# Interface mutations in a minibinder against the RNA signal recognition particle

Target, a protein sequence designated RNA signal recognition particle: MSYVDGFVLAVPTANRDAFKKHAEEAAVVFKECGALKVVECWGDDVPDGKITSFPMAVKLREDETVVFSWVLWPSREVRDAGMQKMMQDPRLQPDKNPMPFDGMRLIFGGFNILVDA

Starting minibinder: SIEEYIRNLFRLLDGGGMNPYMTLILFLFQANQLIRELRRKYPGSREIRRAIRTMRRLLRDLNDETAREFHRVLEEVDRFVRRQQ

Here is the predicted structure of the unmutated complex.
Amino acid sequence: MSYVDGFVLAVPTANRDAFKKHAEEAAVVFKECGALKVVECWGDDVPDGKITSFPMAVKLREDETVVFSWVLWPSREVRDAGMQKMMQDPRLQPDKNPMPFDGMRLIFGGFNILVDA
Amino acid sequence: SIEEYIRNLFRLLDGGGMNPYMTLILFLFQANQLIRELRRKYPGSREIRRAIRTMRRLLRDLNDETAREFHRVLEEVDRFVRRQQ
Repeated sequence: MSYVDGFVLAVPTANRDAFKKHAEEAAVVFKECGALKVVECWGDDVPDGKITSFPMAVKLREDETVVFSWVLWPSREVRDAGMQKMMQDPRLQPDKNPMPFDGMRLIFGGFNILVDA
Repeated sequence: SIEEYIRNLFRLLDGGGMNPYMTLILFLFQANQLIRELRRKYPGSREIRRAIRTMRRLLRDLNDETAREFHRVLEEVDRFVRRQQ
């Protein structure tokens, strides 16, 4: 049964290109470790909300854009194995570039697909 | 395994130069898996319950200082797990 890792994060709008570069590098590794698809979405038409919203969930600042992302896996088992395989991947070797966003506000989780239409 | 999650977390806390986005994702994954497995395997341990609460608190506010605290709590968990062998 297919499995999804989902992410929501706040990225300084000025850092879009730097973030894209890091995300592209990550996507290559995810795919080679068994992921079927990696999608990173830059916020465009995201409501502010009242009780909750994407911006509220990540405490979005005025100079930031929300990013919504997911990784599709063939199964929970492939996902768990893939995450462990990534620990051994040499492409995770030194990259001295600073993180282009505040990692403290990153939301991450694993999900079973309930509906696949 | 618990032992593998502990090793990986030490590597991520000690390691420099990984892609920061990937490093954070992997750290959160390993930490969540460790906490879940510790709860499952040692449900009656006060020492483990305390360590889990501390790790969860530190995960909400990751920085250089709390990463060092996480490392120390991880050492305590590692010692506990080794004693159970």

All structures and effects described here were computed, and none was confirmed by experiment.

## The binder's first two helices and their connecting loop

Step 1 introduced Y21F+Q33R into helix 2. Binder Y21 had lain among target F19, A23, A26, F101 and L106, hydrogen bonded to target E40, while binder Q33 had only grazed target R76, R79 and D80. For predicted binding, the pair was detrimental, and the starting design remained the current lead. F21 occupied much the same pocket without the hydrogen bond, and R33 formed a salt bridge with target D80 but approached the positive target R76. Either the missing hydroxyl or the repulsion could have been responsible.

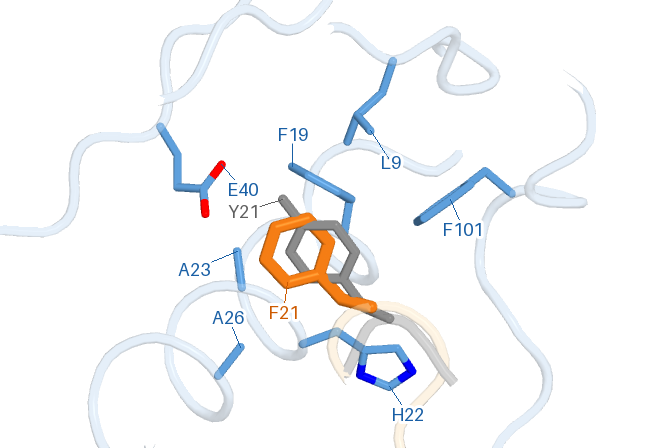
Y21F near target F19, E40 and F101, with the old side chain in gray, the new one in orange and target residues in blue. Only one of the repeated predictions is pictured each time, with dashes for its possible hydrogen bonds; the discussion ignores those that don't recur across predictions.

Step 2 tested E4Q+R11K+G17N. Binder E4 had brushed target Q84, R11 had rested against target M87 and bonded to its backbone, and G17 had shared a backbone hydrogen bond with target D95. Relative to the current lead, predicted binding was essentially unchanged, and the mutations were not kept. Those contacts all survived, which probably explained the tolerance. N17 also reached target P94, while binder N19 lost its bond to the backbone of target H22.

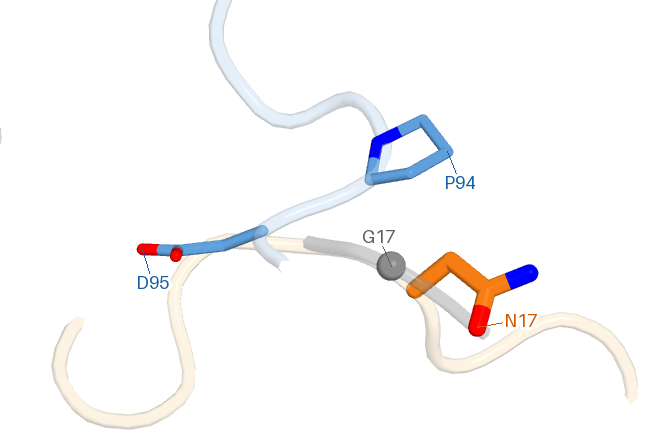
G17N beside target P94 and D95.

Step 3 made P20S+L24A. Binder P20 had contacted target H22 and M99, and binder L24 had lain against target M99, G103 and L106. The pair seemed to help modelled binding and became the current lead. Both smaller residues made only marginal contact, but binder T23 now met target L92 and binder L28 met target L106. Binder M18 left target L92, and binder N19 lost hydrogen bonds. Less bulk may have let helix 2 settle differently, although the contacts gave no clear explanation.

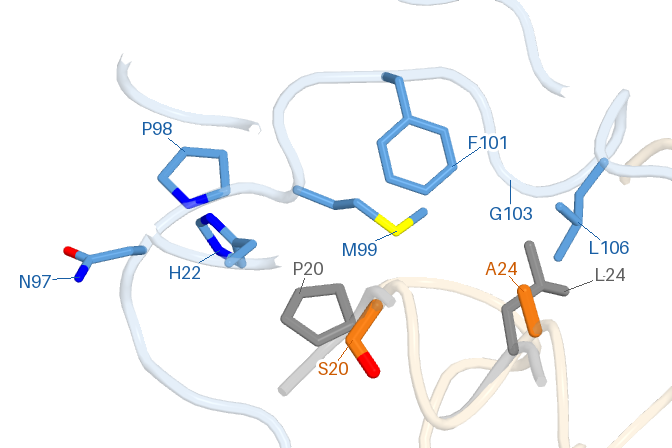
P20S+L24A with target H22, M99, G103 and L106.

## Helix 2 and the target surface around M83, M87 and L92

Step 4 examined I25Y+F29N. Binder I25 had sat against target F7 and F30, and binder F29 had spanned target R79, D80, M83 and F108. The predicted interaction suffered severely, and the variant was dropped. It could not be placed reliably on the target, so its contacts were unknown. A larger, hydroxyl-bearing ring at position 25 may have crowded a nonpolar site, and a small amide at position 29 could hardly have covered the same surface as phenylalanine.

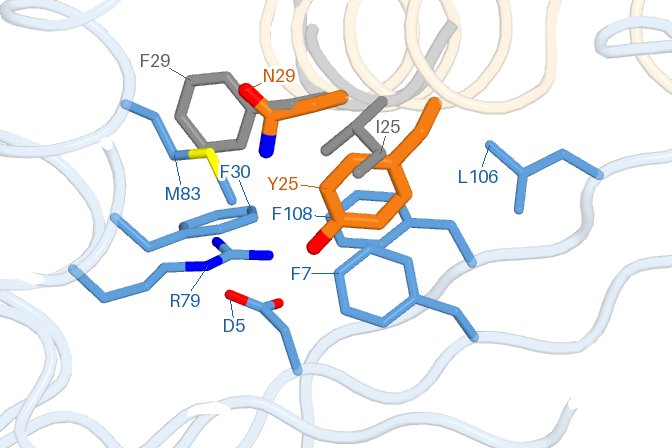
I25Y+F29N, laid onto the earlier design's pose, with target F7, F30, M83 and F108.

Step 5 combined N19E+Q30F+A67L. Binder N19 had by then only skimmed target P94 and M99, Q30 had hydrogen bonded to target Q84, and A67 in helix 4 had made no consistent contact. As far as computed binding went, the combination was beneficial, and it was carried forward. Binder F30 lay against target Q84 and M87, L67 reached target M104, and I25 gained target F108, while E19 stayed peripheral. Added hydrophobic contact with the methionines plausibly outweighed the lost hydrogen bond, though no single mutation could be credited.

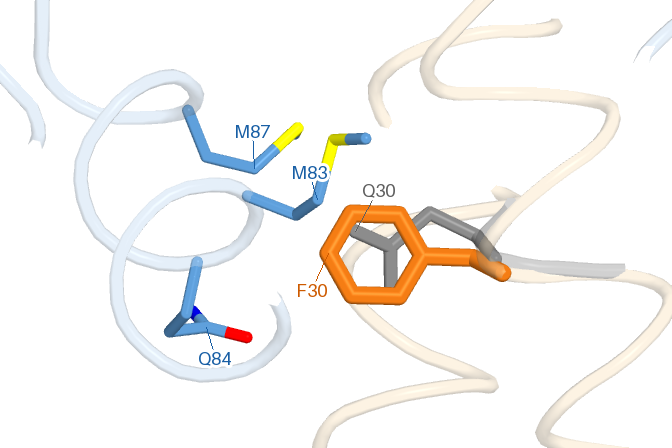
Q30F beside target M83, Q84 and M87.

Step 6 applied F30W+Q33Y. Binder F30 had covered target Q84 and M87, and binder Q33 had lightly touched target R76 and D80. Compared with the current lead, predicted binding deteriorated, and neither mutation was retained. W30 extended to target M83, and Y33 leaned on target D80 and hydrogen bonded to it. These added contacts did not explain the decline, although the larger rings may have been harder to accommodate.

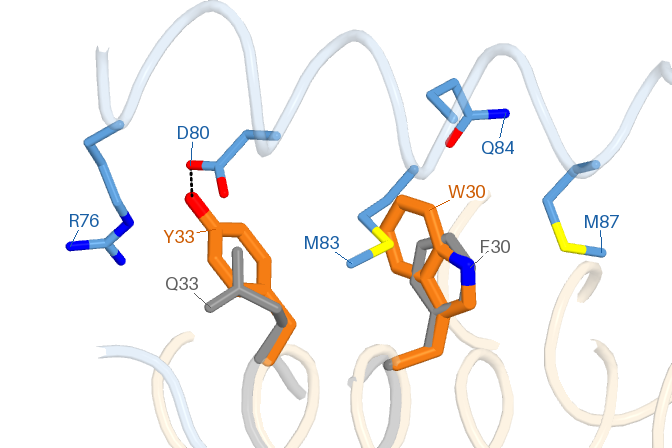
F30W+Q33Y with target D80, M83, Q84 and M87.

Step 7 introduced G17E+T23G. In the current lead, binder G17 had no stable partner, and binder T23 contacted target L92. The pair appeared to help predicted binding, and this variant became the current lead. E17 now lay along target L92 and Q93, G23 scarcely reached target L92, and binder M18 lost contact with target M104. Removing the threonine side chain may have made room for the loop to take over this patch.

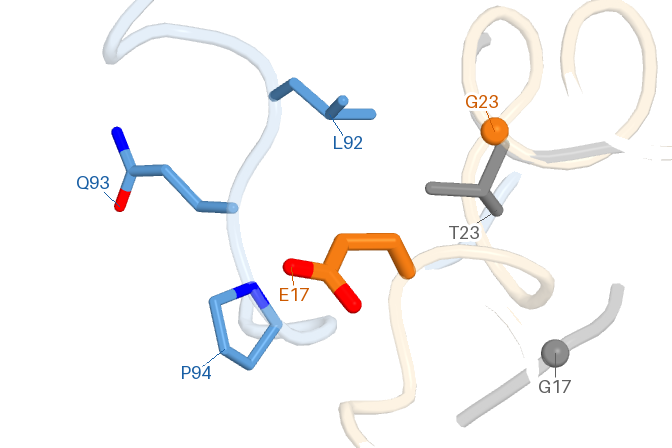
G17E+T23G near target L92, Q93 and P94, with the old binder laid onto the new pose.

## The target's E40 pocket and F108 patch

Step 8 tested E19Y+L28V. Binder E19 had touched target D95, despite their like charges, and shared a backbone hydrogen bond with target M99. Binder L28 had bridged target L106 and F108. The modelled interaction suffered greatly, and the current lead stood. Y19 lacked the backbone bond, and V28 reached only target F108. Binder M22 also lost target A26, and binder I25 lost target F108, suggesting that the shorter side chain, the altered loop or both had unseated helix 2.

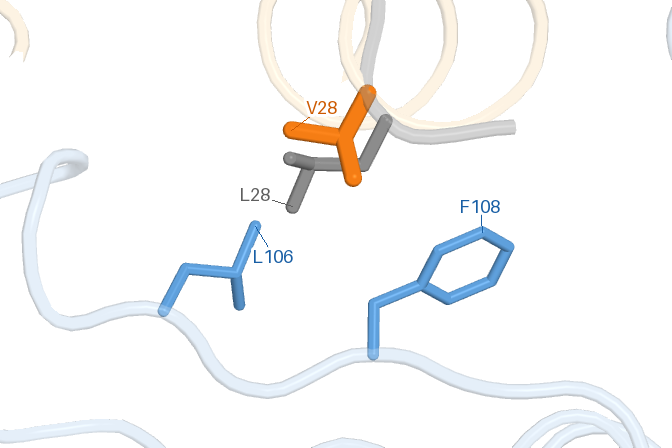
L28V with target L106 and F108.

Step 9 made Y21E+F29Y. Binder Y21 had filled the pocket lined by target L9, F19, A23, A26 and F101 and bonded to target E40. Binder F29 had rested on target R79, D80, M83 and F108. In terms of expected binding, the pair was detrimental, and it was discarded. Y29 kept its neighbours and added a hydrogen bond to target D80, whereas E21 retained packing only with target F101 and sat near the negative target E40. Binder E19 also lost its backbone bond. A carboxylate at a largely nonpolar site that already held an acid was the likelier liability.

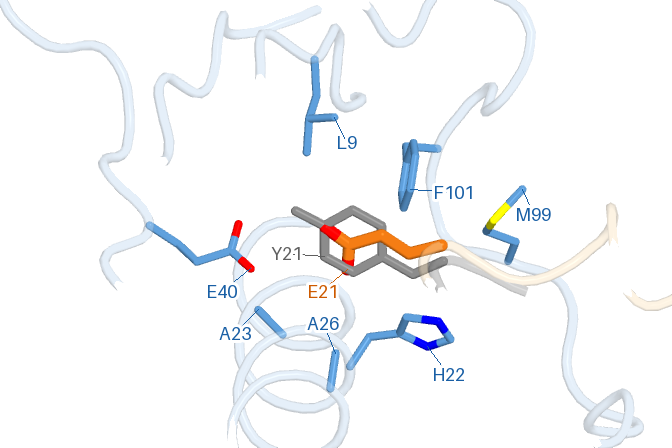
Y21E with target L9, A26, E40 and F101.

Step 10 examined L12W+Y21H. Binder L12 in helix 1 had touched target M87, and binder Y21 had occupied the pocket at target E40. Against the current lead, predicted binding deteriorated sharply, and the variant was set aside. No dependable bound arrangement emerged. Tryptophan may have been too bulky beside target M87, or histidine too short and polar for the pocket.

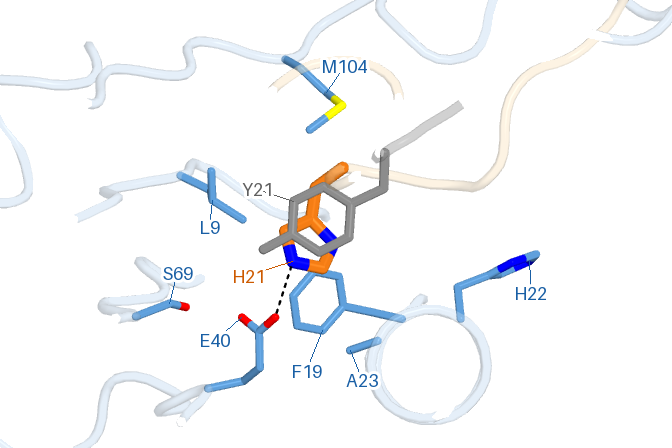
Y21H with target L9, F19, H22 and E40.

Step 11 combined E19G+Y21V+A31S. Binder E19 had bonded to the backbone of target M99, Y21 had reached target E40, and A31 had made no lasting contact. The combination seemed to hurt computed binding badly and was not adopted. V21 contacted target H22, M99 and F101 but fell short of target E40, G19 lost the backbone bond, and S31 remained off the interface. Binder L28 also left target L106. New hydrogen bonds from binder E17 and S20 to target Q93 and L92 apparently could not offset a vacated pocket and a possibly looser loop.

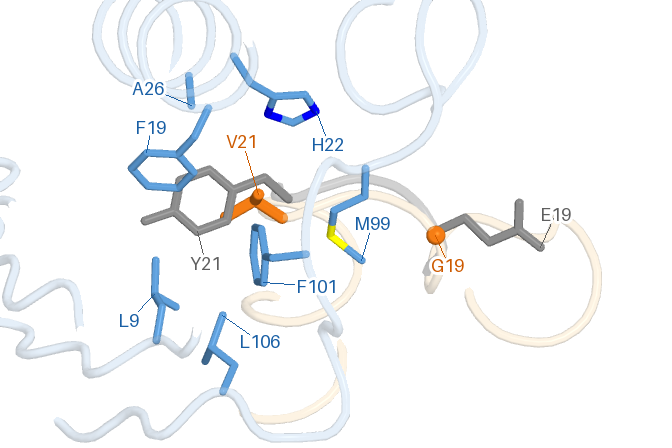
E19G+Y21V with target F19, H22, M99 and F101.

Step 12 applied M18F+F29L. Binder M18 had only grazed target M99, while binder F29 had stretched from target R79 and D80 to M83 and F108. The predicted interaction suffered heavily, leaving the current lead in place. F18 gained target G103 and M104, and binder Y21 gained target L106, but L29 no longer reached target R79 or D80. The breadth of an aromatic ring therefore seemed useful at position 29, although a cost from F18 could not be excluded.

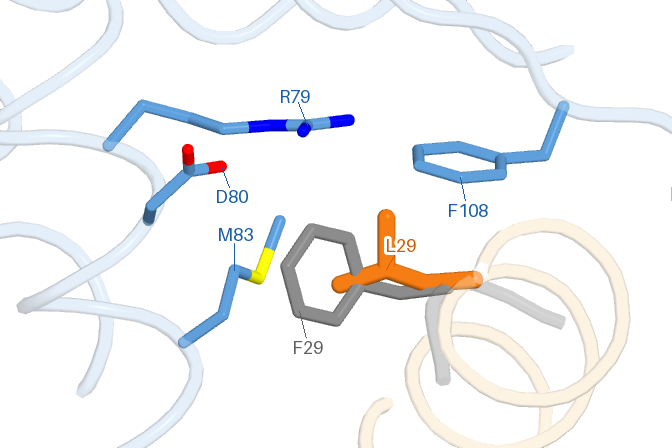
F29L among target R79, D80, M83 and F108.

Step 13 introduced A24F+L26D. Binder A24 had touched target M99, and binder L26 had nestled among target M83, M86, M87 and L92. For modelled binding, the pair was strongly detrimental, and it was rejected. The variant had no trustworthy placement on the target. Burying aspartate among methionines would be expected to carry a large desolvation cost, and phenylalanine may have crowded a position trimmed in step 3.

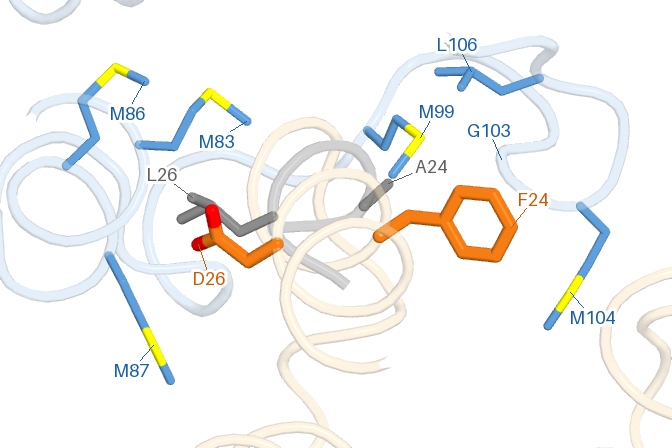
A24F+L26D with target M83, M86, M87, M99 and L106.

Step 14 tested Y21H+I25L+F29D. Binder Y21 had bonded to target E40, I25 had contacted target F7, F30 and F108, and F29 had covered target R79, D80, M83 and F108. Relative to the current lead, computed binding deteriorated greatly, and the mutations were not kept. H21 contacted only target H22 and F101. L25 preserved the isoleucine's contacts and added target L106, while D29 formed a salt bridge with target R79 but left target D80. The new ion pair probably could not compensate for replacing both large aromatic side chains.

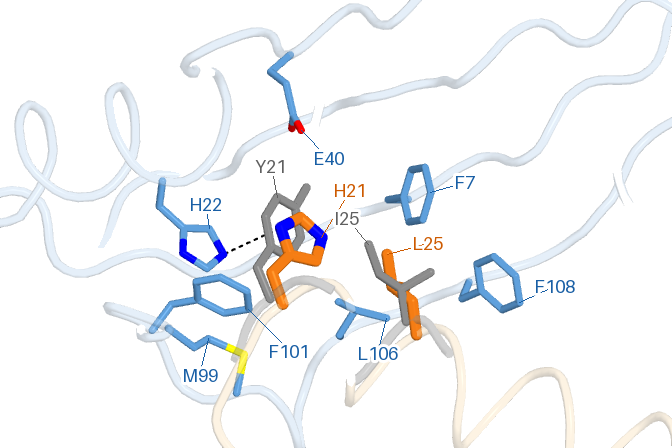
Y21H+I25L with target F7, H22, E40, F101 and F108.

## The binder loop and the ends of helix 2

Step 15 made G16H+Y21I. Binder G16 had skimmed target P94 and D95, and binder Y21 had extended to target L9 and E40. The pair seemed to hurt predicted binding and was dropped. H16 made only glancing contact with target P94. I21 touched target F19, H22 and F101 but missed target L9 and E40, suggesting that hydrophobicity alone did not replace tyrosine's length and hydroxyl.

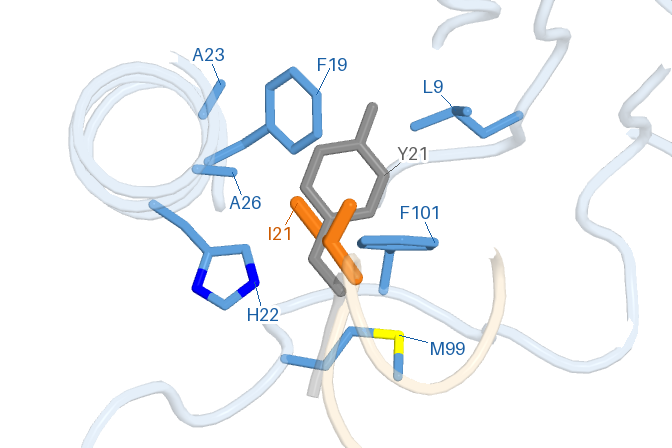
Y21I with target L9, F19, H22 and F101.

Step 16 examined E17F+R36E. Binder E17 had lain along target L92 and Q93, and binder R36 had sat near the likewise positive target R76. The predicted interaction was largely unaffected, and the current lead was retained. F17 kept the same neighbours and added target P94, while E36 removed the repulsion without finding a steady partner. Unless the effects cancelled, packing mattered more than charge at position 17, and position 36 contributed little.

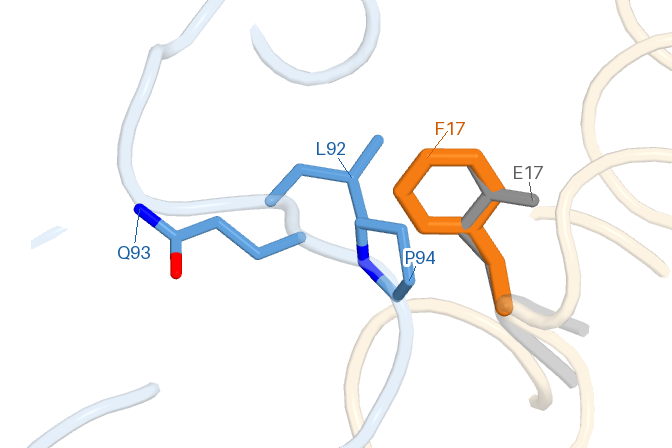
E17F beside target L92, Q93 and P94.

## The complete interface

The best design carried P20S+L24A from step 3, N19E+Q30F+A67L from step 5 and G17E+T23G from step 7. It was predicted to bind far better than the starting design, and its interface was modelled with confidence.

Final minibinder: SIEEYIRNLFRLLDGGEMESYMGAILFLFFANQLIRELRRKYPGSREIRRAIRTMRRLLRDLNDETLREFHRVLEEVDRFVRRQQ

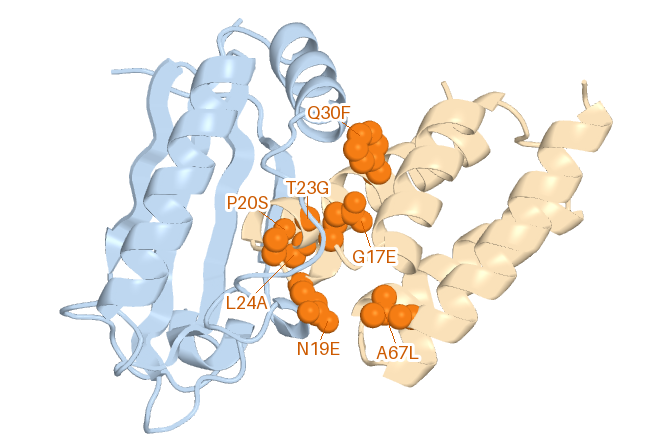
The whole final complex, with the target in pale blue, the binder in pale orange and side chains that differ from the start as orange spheres.

The predictions favored a mostly hydrophobic helix 2 anchored by aromatic residues. Tyrosine suited binder position 21, where it filled a nonpolar pocket and hydrogen bonded to target E40. Every variant replacing it fared worse, although each carried other mutations too. Phenylalanine suited position 29, across target R79, D80, M83 and F108. Between these anchors, binder M22, I25, L26 and L28 supplied medium-sized nonpolar side chains.

Around that core, the favored design placed binder L12 and F30 on target M87, and binder L62 and L67 on target M104. Binder E4 and N8 hydrogen bonded to target Q84, and binder R11 to the backbone of target M87. The predictions also favored combinations with small residues at binder positions 20, 23 and 24, and a side chain at 17 long enough to reach target L92 and Q93. They disfavored variants that shortened binder residue 21, 28 or 29, placed an acid at 21, 26 or 29, or enlarged 30 and 33 together, even when a new hydrogen bond or salt bridge appeared.